# Mutating an antibody Fv against a halobacterial DUF2249 protein

The target is a DUF2249 domain-containing protein from Halobacteria, possibly a single domain of it: MNVQVMPATTIDLRETPPPERHSKIHDSFEALSSGETLRIINDHEPKPLFYEMQAEVEAFDAANYQCEQDGPQKFVADLPKQ

The starting antibody Fv: VH: EVQLVESGAEVKKPGSSVKVSCMASGGTSNKYVDSWVRQAPGQGLEWMGGIYHRFNYSNYAQKFQGRVTITADASTSTVYMELSSLRSEDTAVYYCARHPLYYYRSSGVRGMPVWGQGTTVTVSS VL: QSALTQPASLSGSPGQSITISCSGSSSNAKLIPYVSWYQQHPGKAPKLIIYDASKRPSGVSDRLSGSKSGTTASLTISGLQAEDEADYYCSSPPDEYTWVFGGGTKLTVL

Computed backbone of the complex, before any changes:
Amino acid sequence: MNVQVMPATTIDLRETPPPERHSKIHDSFEALSSGETLRIINDHEPKPLFYEMQAEVEAFDAANYQCEQDGPQKFVADLPKQ
Amino acid sequence: EVQLVESGAEVKKPGSSVKVSCMASGGTSNKYVDSWVRQAPGQGLEWMGGIYHRFNYSNYAQKFQGRVTITADASTSTVYMELSSLRSEDTAVYYCARHPLYYYRSSGVRGMPVWGQGTTVTVSS
Amino acid sequence: QSALTQPASLSGSPGQSITISCSGSSSNAKLIPYVSWYQQHPGKAPKLIIYDASKRPSGVSDRLSGSKSGTTASLTISGLQAEDEADYYCSSPPDEYTWVFGGGTKLTVL
């Protein structure tokens, strides 16, 4: 049986100044329990964030990372915690 | 302190390509972004693109997408900017500039505190 | 048009104060807290004079100050001197890996 995981927390970063975004993401991800997912909404694809989390955050489940574009300036990324 | 030293002036024909180098002496590039900024005669500064060295990830201003390629050689601490399909409007001084990653915790000076001396590229028939 | 708008030129007399504006639209307000300012003399590379809207790098005169309010960042030069005659640019990152510059302001000291 497959259960679609709903994100435990969603943060919308589009009005957040770019230099502040990493700290917000890190703090929200750290607050998750194992097995939970952080959803972020961004105005661009967060590829460098993915690379850095994959390299530096052991609890990040990179294999189940997803990112979809849901509008011209809306990218929705799911960051699972293992 | 890091210094950025750029390659020498270039004279090019329309339709050709130019590749400018920027060598960062005395430092590692892994914690930085190196950008290319150009300035046509009597005109303002125009950001063209930059490279995040740790993951070899380049990003470009929409105006230059498809004509500019920014690459790096980590073993020589050198960044390259290649601009193709040159036109007379590409006559400018091309600067490299180094800056920290904005999304890390604040440490040191943000903005572009270190600049190369500029490389003049002249495109004429 | 750039996301950051500057007046094309300004002038002031020696000893006076002058303020150069750098404005975003309401949709660009997030750029304003992280504006940097650059001074450029003829034939020279730009020099960073202000970062994070109001912070001054080591070695920059305290006659140069930055501020922000709403959708506008401002550079103020007090005690205007001949050497302040230069072009001034604001800049900010619209995302983590891209940058924009204002159109620049030519400051003349008369």
């Amino acid at each position: 049986m497959n259960v679609q995981v709903m994100p435990a927390t969603t943060i919308d970063l589009r009005e957040t100044p770019p230099p502040e975004r990493h700290s917000k993401i890190h703090d929200s991800f750290e607050a998750l329990s194992s097995g939970e997912t952080l959803r972020i909404i961004n105005d661009h694809e967060p590829k460098p964030l993915f690379y850095e989390m994959q390299a530096e955050v052991e609890a990040f489940d990179a294999a189940n990372y997803q990112c979809e574009q849901d509008g011209p300036q809306k990218f929705v990324a799911d960051l699972p915690k293992q | 302190e890091v210094q950025l030293v750029e390659s020498g002036a270039e004279v090019k024909k329309p339709g050709s390509s130019v590749k400018v180098s920027c060598m960062a002496s005395g430092g590692t590039s892994n914690k930085y972004v190196d950008s290319w900024v150009r300035q046509a005669p009597g005109q303002g500064l125009e950001w063209m693109g930059g490279i995040y060295h740790r993951f070899n990830y380049s990003n470009y201003a929409q105006k230059f997408q498809g004509r500019v390629t920014i690459t790096a050689d980590a073993s020589t601490s050198t960044v390259y900017m290649e601009l193709s399909s040159l036109r007379s409007e590409d006559t400018a001084v091309y600067y490299c500039a180094r800056h920290p990653l904005y999304y890390y915790r604040s440490s040191g000076v943000r903005g572009m505190p270190v600049w190369g001396q500029g490389t003049t590229v002249t495109v004429s028939s | 048009q750039s996301a950051l708008t500057q007046p094309a030129s300004l002038s002031g007399s020696p000893g006076q104060s002058i303020t150069i504006s750098c404005s975003g639209s309401s949709s660009n307000a997030k750029l304003i807290p992280y504006v940097s300012w650059y001074q450029q003399h003829p034939g020279k590379a730009p020099k960073l004079i202000i970062y994070d809207a109001s912070k001054r790098p080591s070695g920059v005169s305290d006659r140069l100050s930055g501020s922000k309010s709403g959708t506008t960042a401002s550079l103020t030069i007090s005690g205007l001197q001949a050497e302040d005659e230069a072009d001034y640019y604001c800049s900010s990152p619209p995302d983590e890996y891209t940058w924009v510059f204002g159109g620049g302001t030519k400051l003349t000291v008369l």

The target site comprises a loop and helix spanning R14 to H26, a strand and loop at N42 to H44, and a helical surface from K47 to E56. Numbering runs sequentially along each chain, and antibody residues are labelled heavy or light. All structures and binding changes here come from computation, not experiment. Each mutant is built on and compared with the incumbent, the best design so far.

## 1. Heavy L101F and light E96R

This pair is predicted to be strongly deleterious. Heavy L101 has no consistent target contact, while light E96 hydrogen-bonds to target H44. The mutant cannot be placed reliably on the target, and either the added bulk or the charge reversal could be responsible.

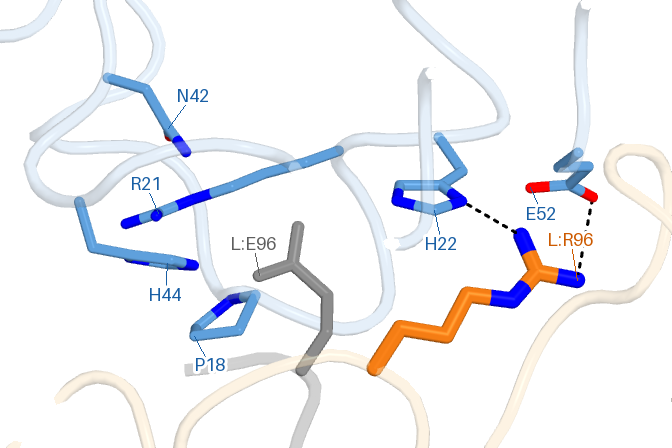
Light E96R near target R21, H22 and H44, with the old side chain gray, the new one orange and target residues blue. The close-ups each come from a single predicted structure, whose polar contacts are dashed; some don't hold up in repeat predictions, and the text doesn't count them.

## 2. Light K30S

Predicted affinity falls sharply with light K30S. The lysine lies against target E15 and P17, and with serine no dependable binding pose emerges. Its long side chain probably contributes more than its proximity to the positive target R21 costs.

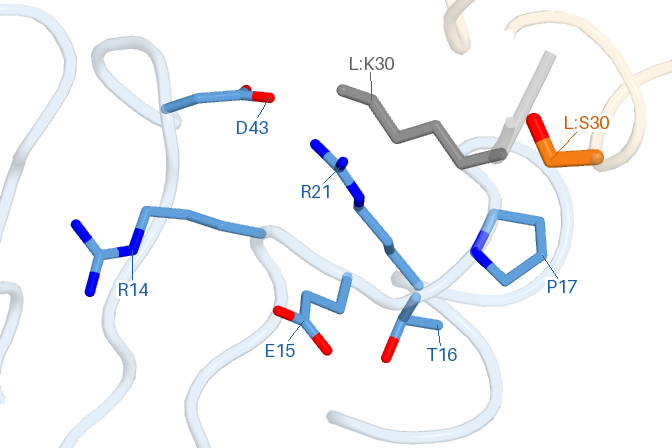
Light K30S near target E15, P17 and R21.

## 3. Light Y34F

Light Y34F is a far poorer predicted binder. The tyrosine rests on target P17, P19 and E20 and hydrogen-bonds to E20. Phenylalanine lacks only the hydroxyl, yet the pose becomes uncertain, suggesting that this bond anchors the interface.

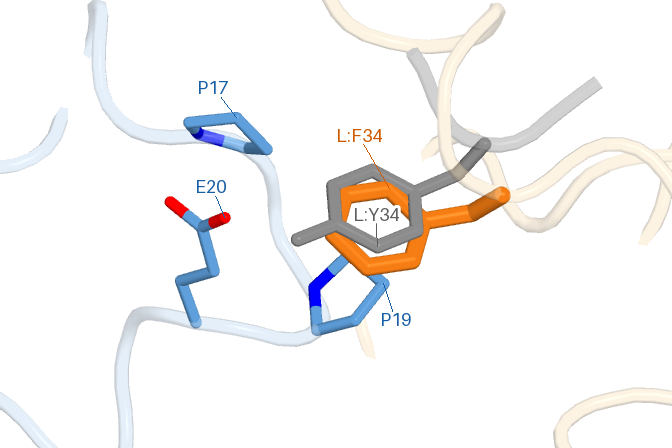
Light Y34F with target P17, P19 and E20.

## 4. Heavy Y104R and light P94E

Predicted affinity increases with this pair. In CDR-H3, heavy Y104 only grazes the target, whereas arginine reaches target S23 and H26, hydrogen-bonds to H26 and forms a salt bridge with E56. Light 94 skims target P18 before and after, and light Y97 gains contact with target H22. This mutant alone cannot apportion the credit, and both mutations enter the incumbent.

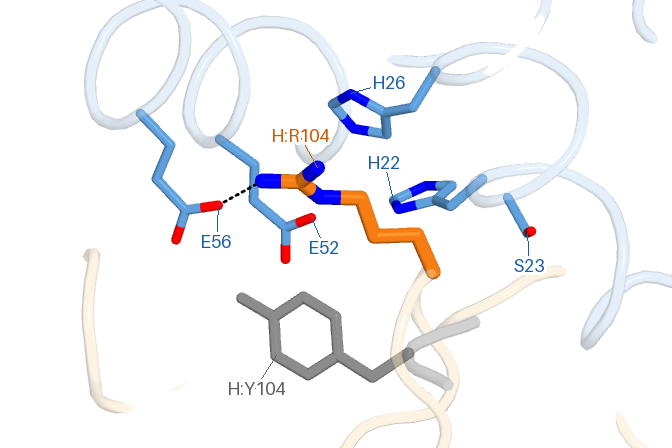
Heavy Y104R with target S23, H26 and E56.

## 5. Heavy Y103T

Heavy Y103T is predicted to be neutral. Tyrosine packs against target H22 and E52, which the smaller threonine only brushes, and light E96 loses contact with target R21. The ring appears dispensable, but the incumbent stays.

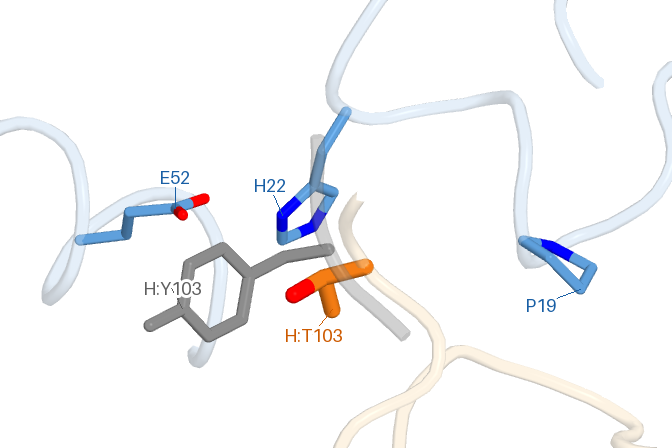
Heavy Y103T near target H22 and E52.

## 6. Heavy Y57F and heavy Y103D

Together these mutations are predicted to be harmful. Phenylalanine at heavy 57 keeps target P48 and Y51 but loses K47, while aspartate at heavy 103 lets go of target H22 and E52. The missing hydroxyl may matter, or an acid may be unwelcome near target E52.

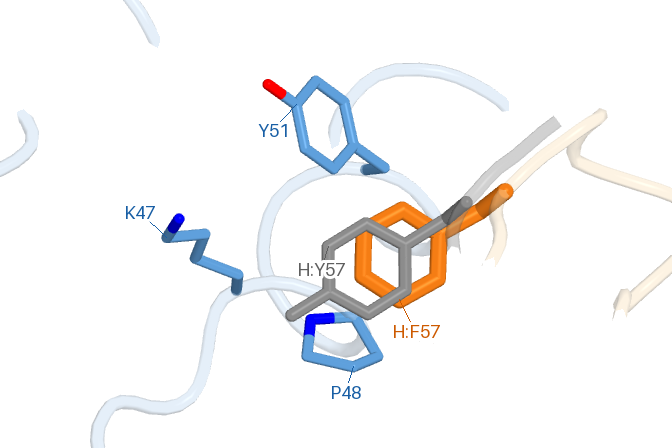
Heavy Y57F with target K47, P48 and Y51.

## 7. Heavy R104Y

Reverting heavy 104 leaves predicted affinity essentially unchanged. Tyrosine touches target E52 in place of arginine's bonds to H26 and E56, and light Y97 loses target H22. The earlier gain may therefore owe more to light P94E, though its contacts do not show why. The incumbent keeps arginine.

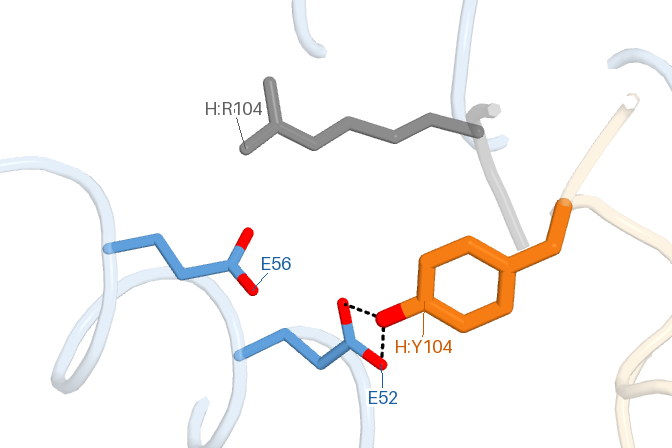
Heavy R104Y near target E52 and E56, with the old binder superimposed on the new pose.

## 8. Heavy Y57R

Predicted affinity decreases with heavy Y57R. Tyrosine in CDR-H2 covers target K47, P48 and Y51, but arginine retains only Y51. A flexible, positive side chain probably suits this proline and neighbouring lysine less well than a neutral ring.

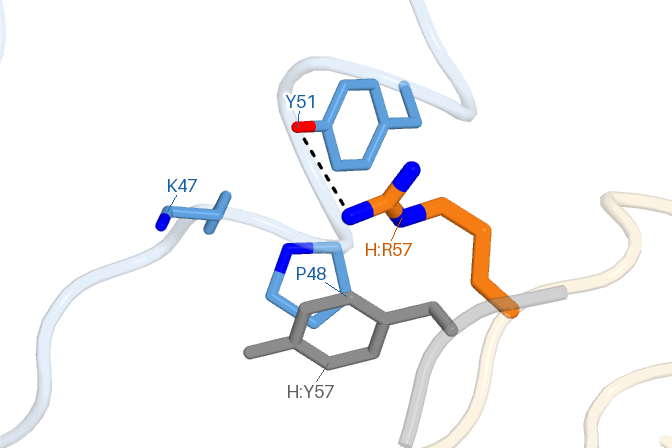
Heavy Y57R with target K47, P48 and Y51.

## 9. Heavy R54L

Heavy R54L is predicted to be deleterious. Arginine forms a salt bridge with target E56, which leucine hardly reaches. Losing that charge pair is the likely cause.

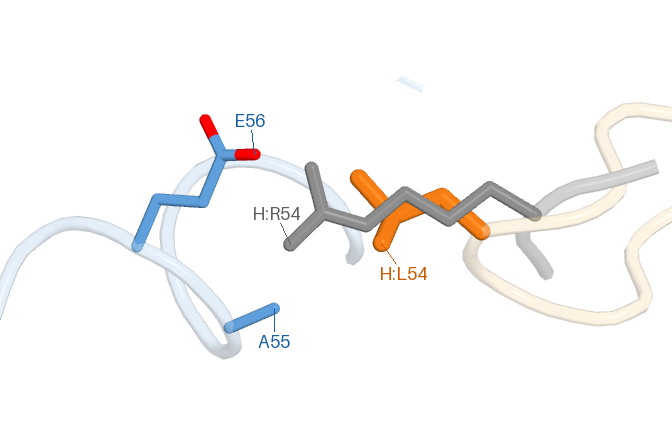
Heavy R54L near target A55 and E56.

## 10. Light D95N

Light D95N is a better predicted binder and becomes the incumbent. Both side chains sit against target H44 from CDR-L3, so the contacts do not explain the gain. One possibility is that the neutral amide relieves repulsion from nearby target D43.

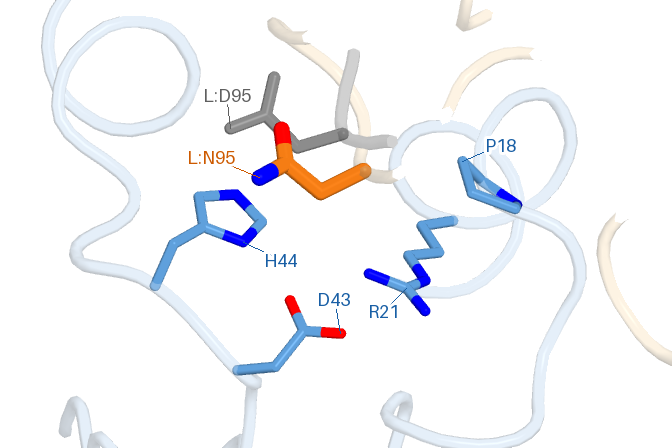
Light D95N near target D43 and H44.

## 11. Heavy F55L and light Y97Q

Predicted affinity falls with this pair. Heavy 55 shifts from target Y51 and E52 to P48 and Y51. Light Y97 packs against target H22, H44 and P48 and hydrogen-bonds to H22 and the L49 backbone; glutamine keeps only P48 and bonds to the E45 backbone. Heavy R54 also loses packing against target E56, although heavy Y102 gains target P18 and light K30 gains target P17. The loss of either ring could be responsible.

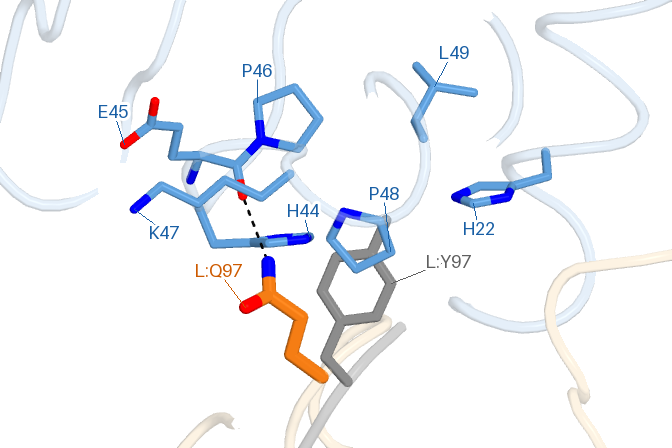
Light Y97Q near target H22, H44, E45, P48 and L49.

## 12. Heavy Y102F

Heavy Y102F is predicted to be harmless. Tyrosine has no persistent contact in the incumbent, while phenylalanine meets target P19 and light K30 gains target P17. These additions bring no clear benefit, and tyrosine stays.

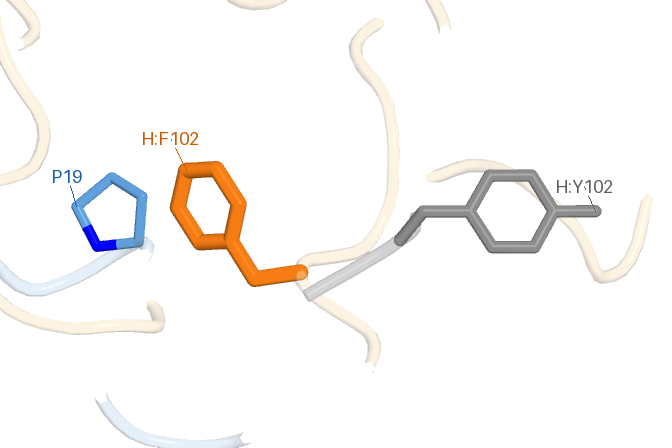
Heavy Y102F beside target P19.

## 13. Light Y97E

Light Y97E is predicted to be neutral and is not kept. Glutamate gives up tyrosine's bonds to target H22 and L49 but still packs against H44 and P48, adding a hydrogen bond to H44. The ring thus seems replaceable, which casts suspicion on heavy F55L in mutant 11 without isolating it.

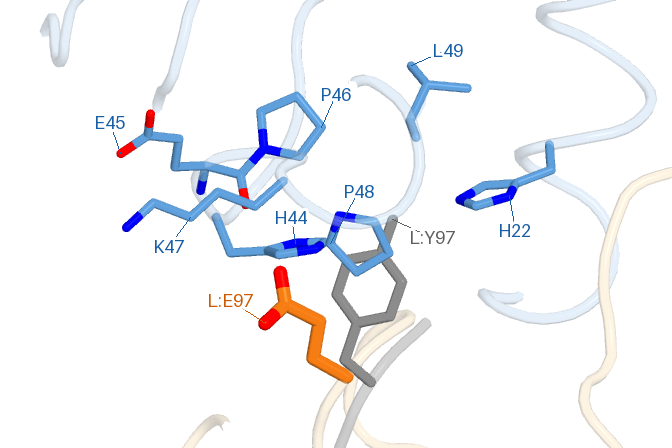
Light Y97E near target H22, H44, P48 and L49.

## 14. Light Y34L

Predicted affinity decreases steeply with light Y34L. Leucine touches target P18 and P19 but loses P17 and the bond to E20. New contacts from light L31 and E96 to target P18 do not compensate. As with phenylalanine, the missing hydroxyl is the likely problem.

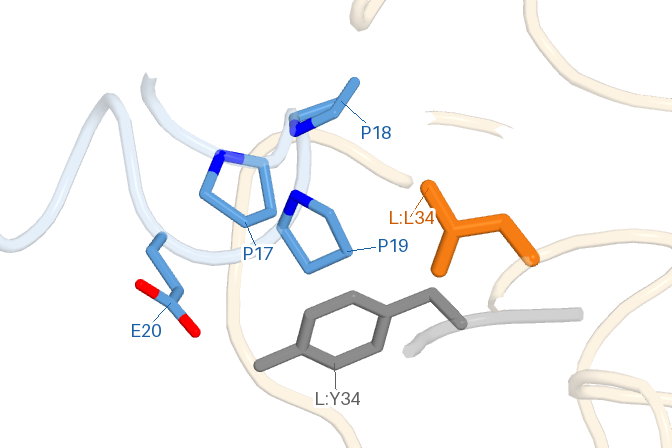
Light Y34L with target P17, P18, P19 and E20.

## 15. Heavy R110Q

Heavy R110Q is predicted to be harmless. Arginine touches target P19, whereas glutamine makes no lasting contact, so this interaction appears peripheral. The incumbent stands.

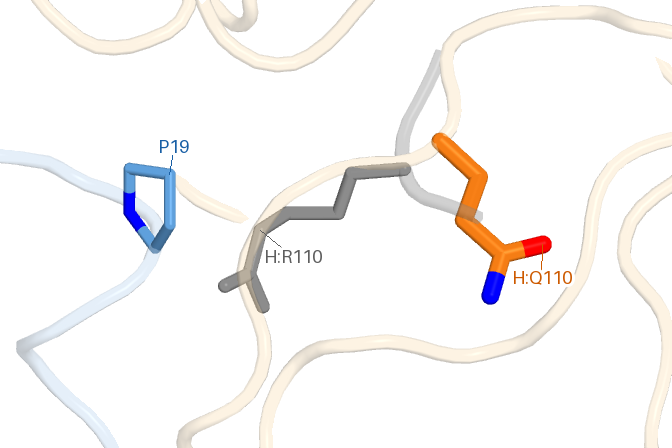
Heavy R110Q near target P19.

## 16. Light P93V

Light P93V is a poorer predicted binder. Proline nestles against target P18 and P19, but valine only skims P18. Heavy R54 and Y103 also lose packing against target E56 and H22, respectively, while light E96 moves away from the like-charged target D43. Proline may both supply packing and hold CDR-L3 in shape.

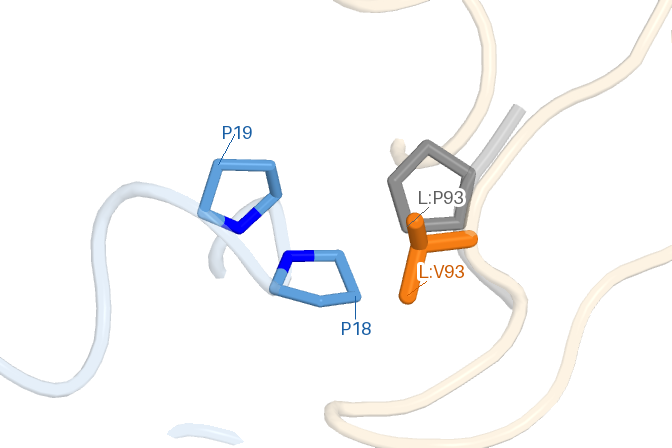
Light P93V with target P18 and P19.

## 17. Heavy S106M

Heavy S106M is predicted to be neutral and is not adopted. Neither side chain engages the target consistently, so the extra length probably finds nothing to pack against.

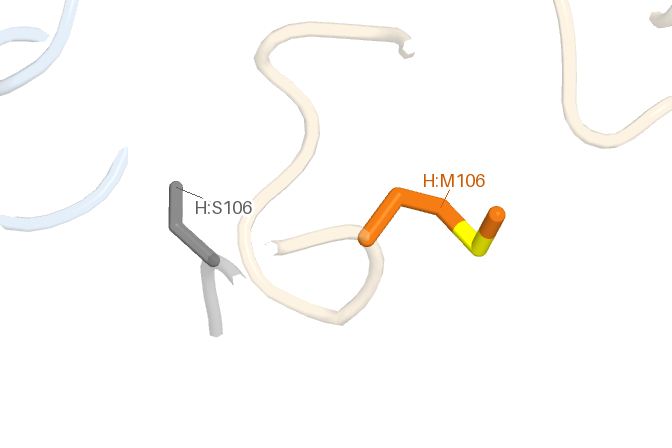
Heavy S106M, with the old binder superimposed on the new pose and no target residue near enough to draw.

## 18. Heavy Y52I

Predicted affinity rises with heavy Y52I, which is kept. Tyrosine touches target P48 and E52 in the starting design but has no stable contact in the incumbent. Isoleucine packs against P48, and its compact, nonpolar shape plausibly fits the proline better. Light K30 gains target P17, while heavy Y103 and light Y97 lose target H22 and light P93 loses target P18.

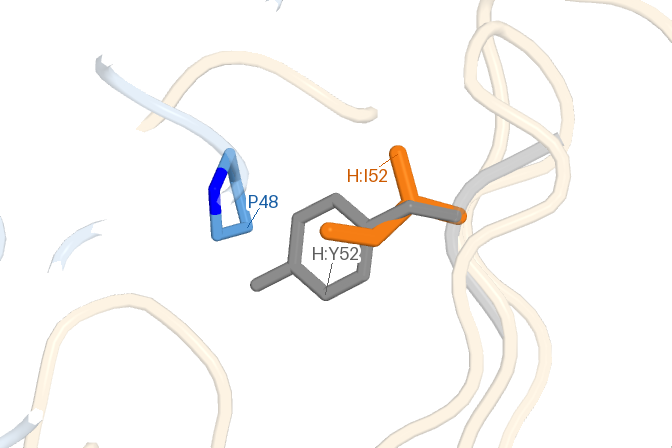
Heavy Y52I beside target P48.

## The final design

The best design carries heavy Y52I and Y104R with light P94E and D95N. It is a far better predicted binder than the start, with a confidently modelled interface.

Its sequence: VH: EVQLVESGAEVKKPGSSVKVSCMASGGTSNKYVDSWVRQAPGQGLEWMGGIIHRFNYSNYAQKFQGRVTITADASTSTVYMELSSLRSEDTAVYYCARHPLYYRRSSGVRGMPVWGQGTTVTVSS VL: QSALTQPASLSGSPGQSITISCSGSSSNAKLIPYVSWYQQHPGKAPKLIIYDASKRPSGVSDRLSGSKSGTTASLTISGLQAEDEADYYCSSPENEYTWVFGGGTKLTVL

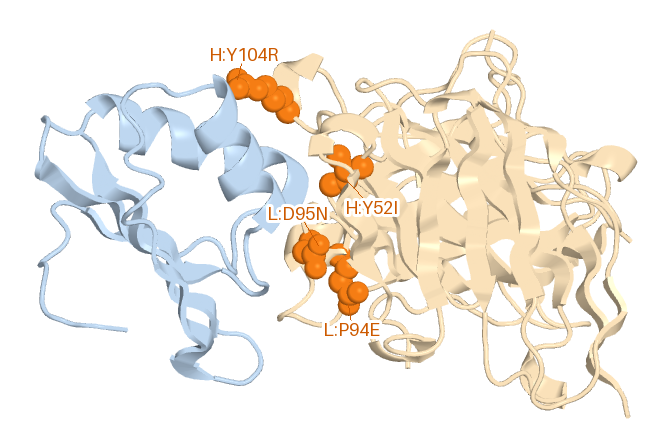
The final complex, with the target pale blue, the binder pale orange and side chains that differ from the start as orange spheres.

## What the target wants

Around target E15 to E20, the predictions favor tyrosine at light 34 to bond with E20, a long lysine at light 30 against E15 and P17, and proline at light 93 against P19. Removing the light 34 hydroxyl or shortening light 30 to serine carries a large predicted cost.

On the helix from target K47 to E56, they favor isoleucine at heavy 52 against P48, tyrosine at heavy 57 across K47, P48 and Y51, and arginine at heavy 54 to pair with E56. Arginine at heavy 57 and leucine at heavy 54 are best avoided. Heavy F55 covers target Y51 and E52, though it is never changed alone.

Near target D43 and H44, neutral asparagine is preferred to aspartate at light 95. Light E96 bonds to target H44 and, like light E94, is reasonable to retain on less direct evidence. Light 97 and heavy 102, 103, 104, 106 and 110 each tolerate a substitution with little predicted effect, so extra contacts there need not mean a better design.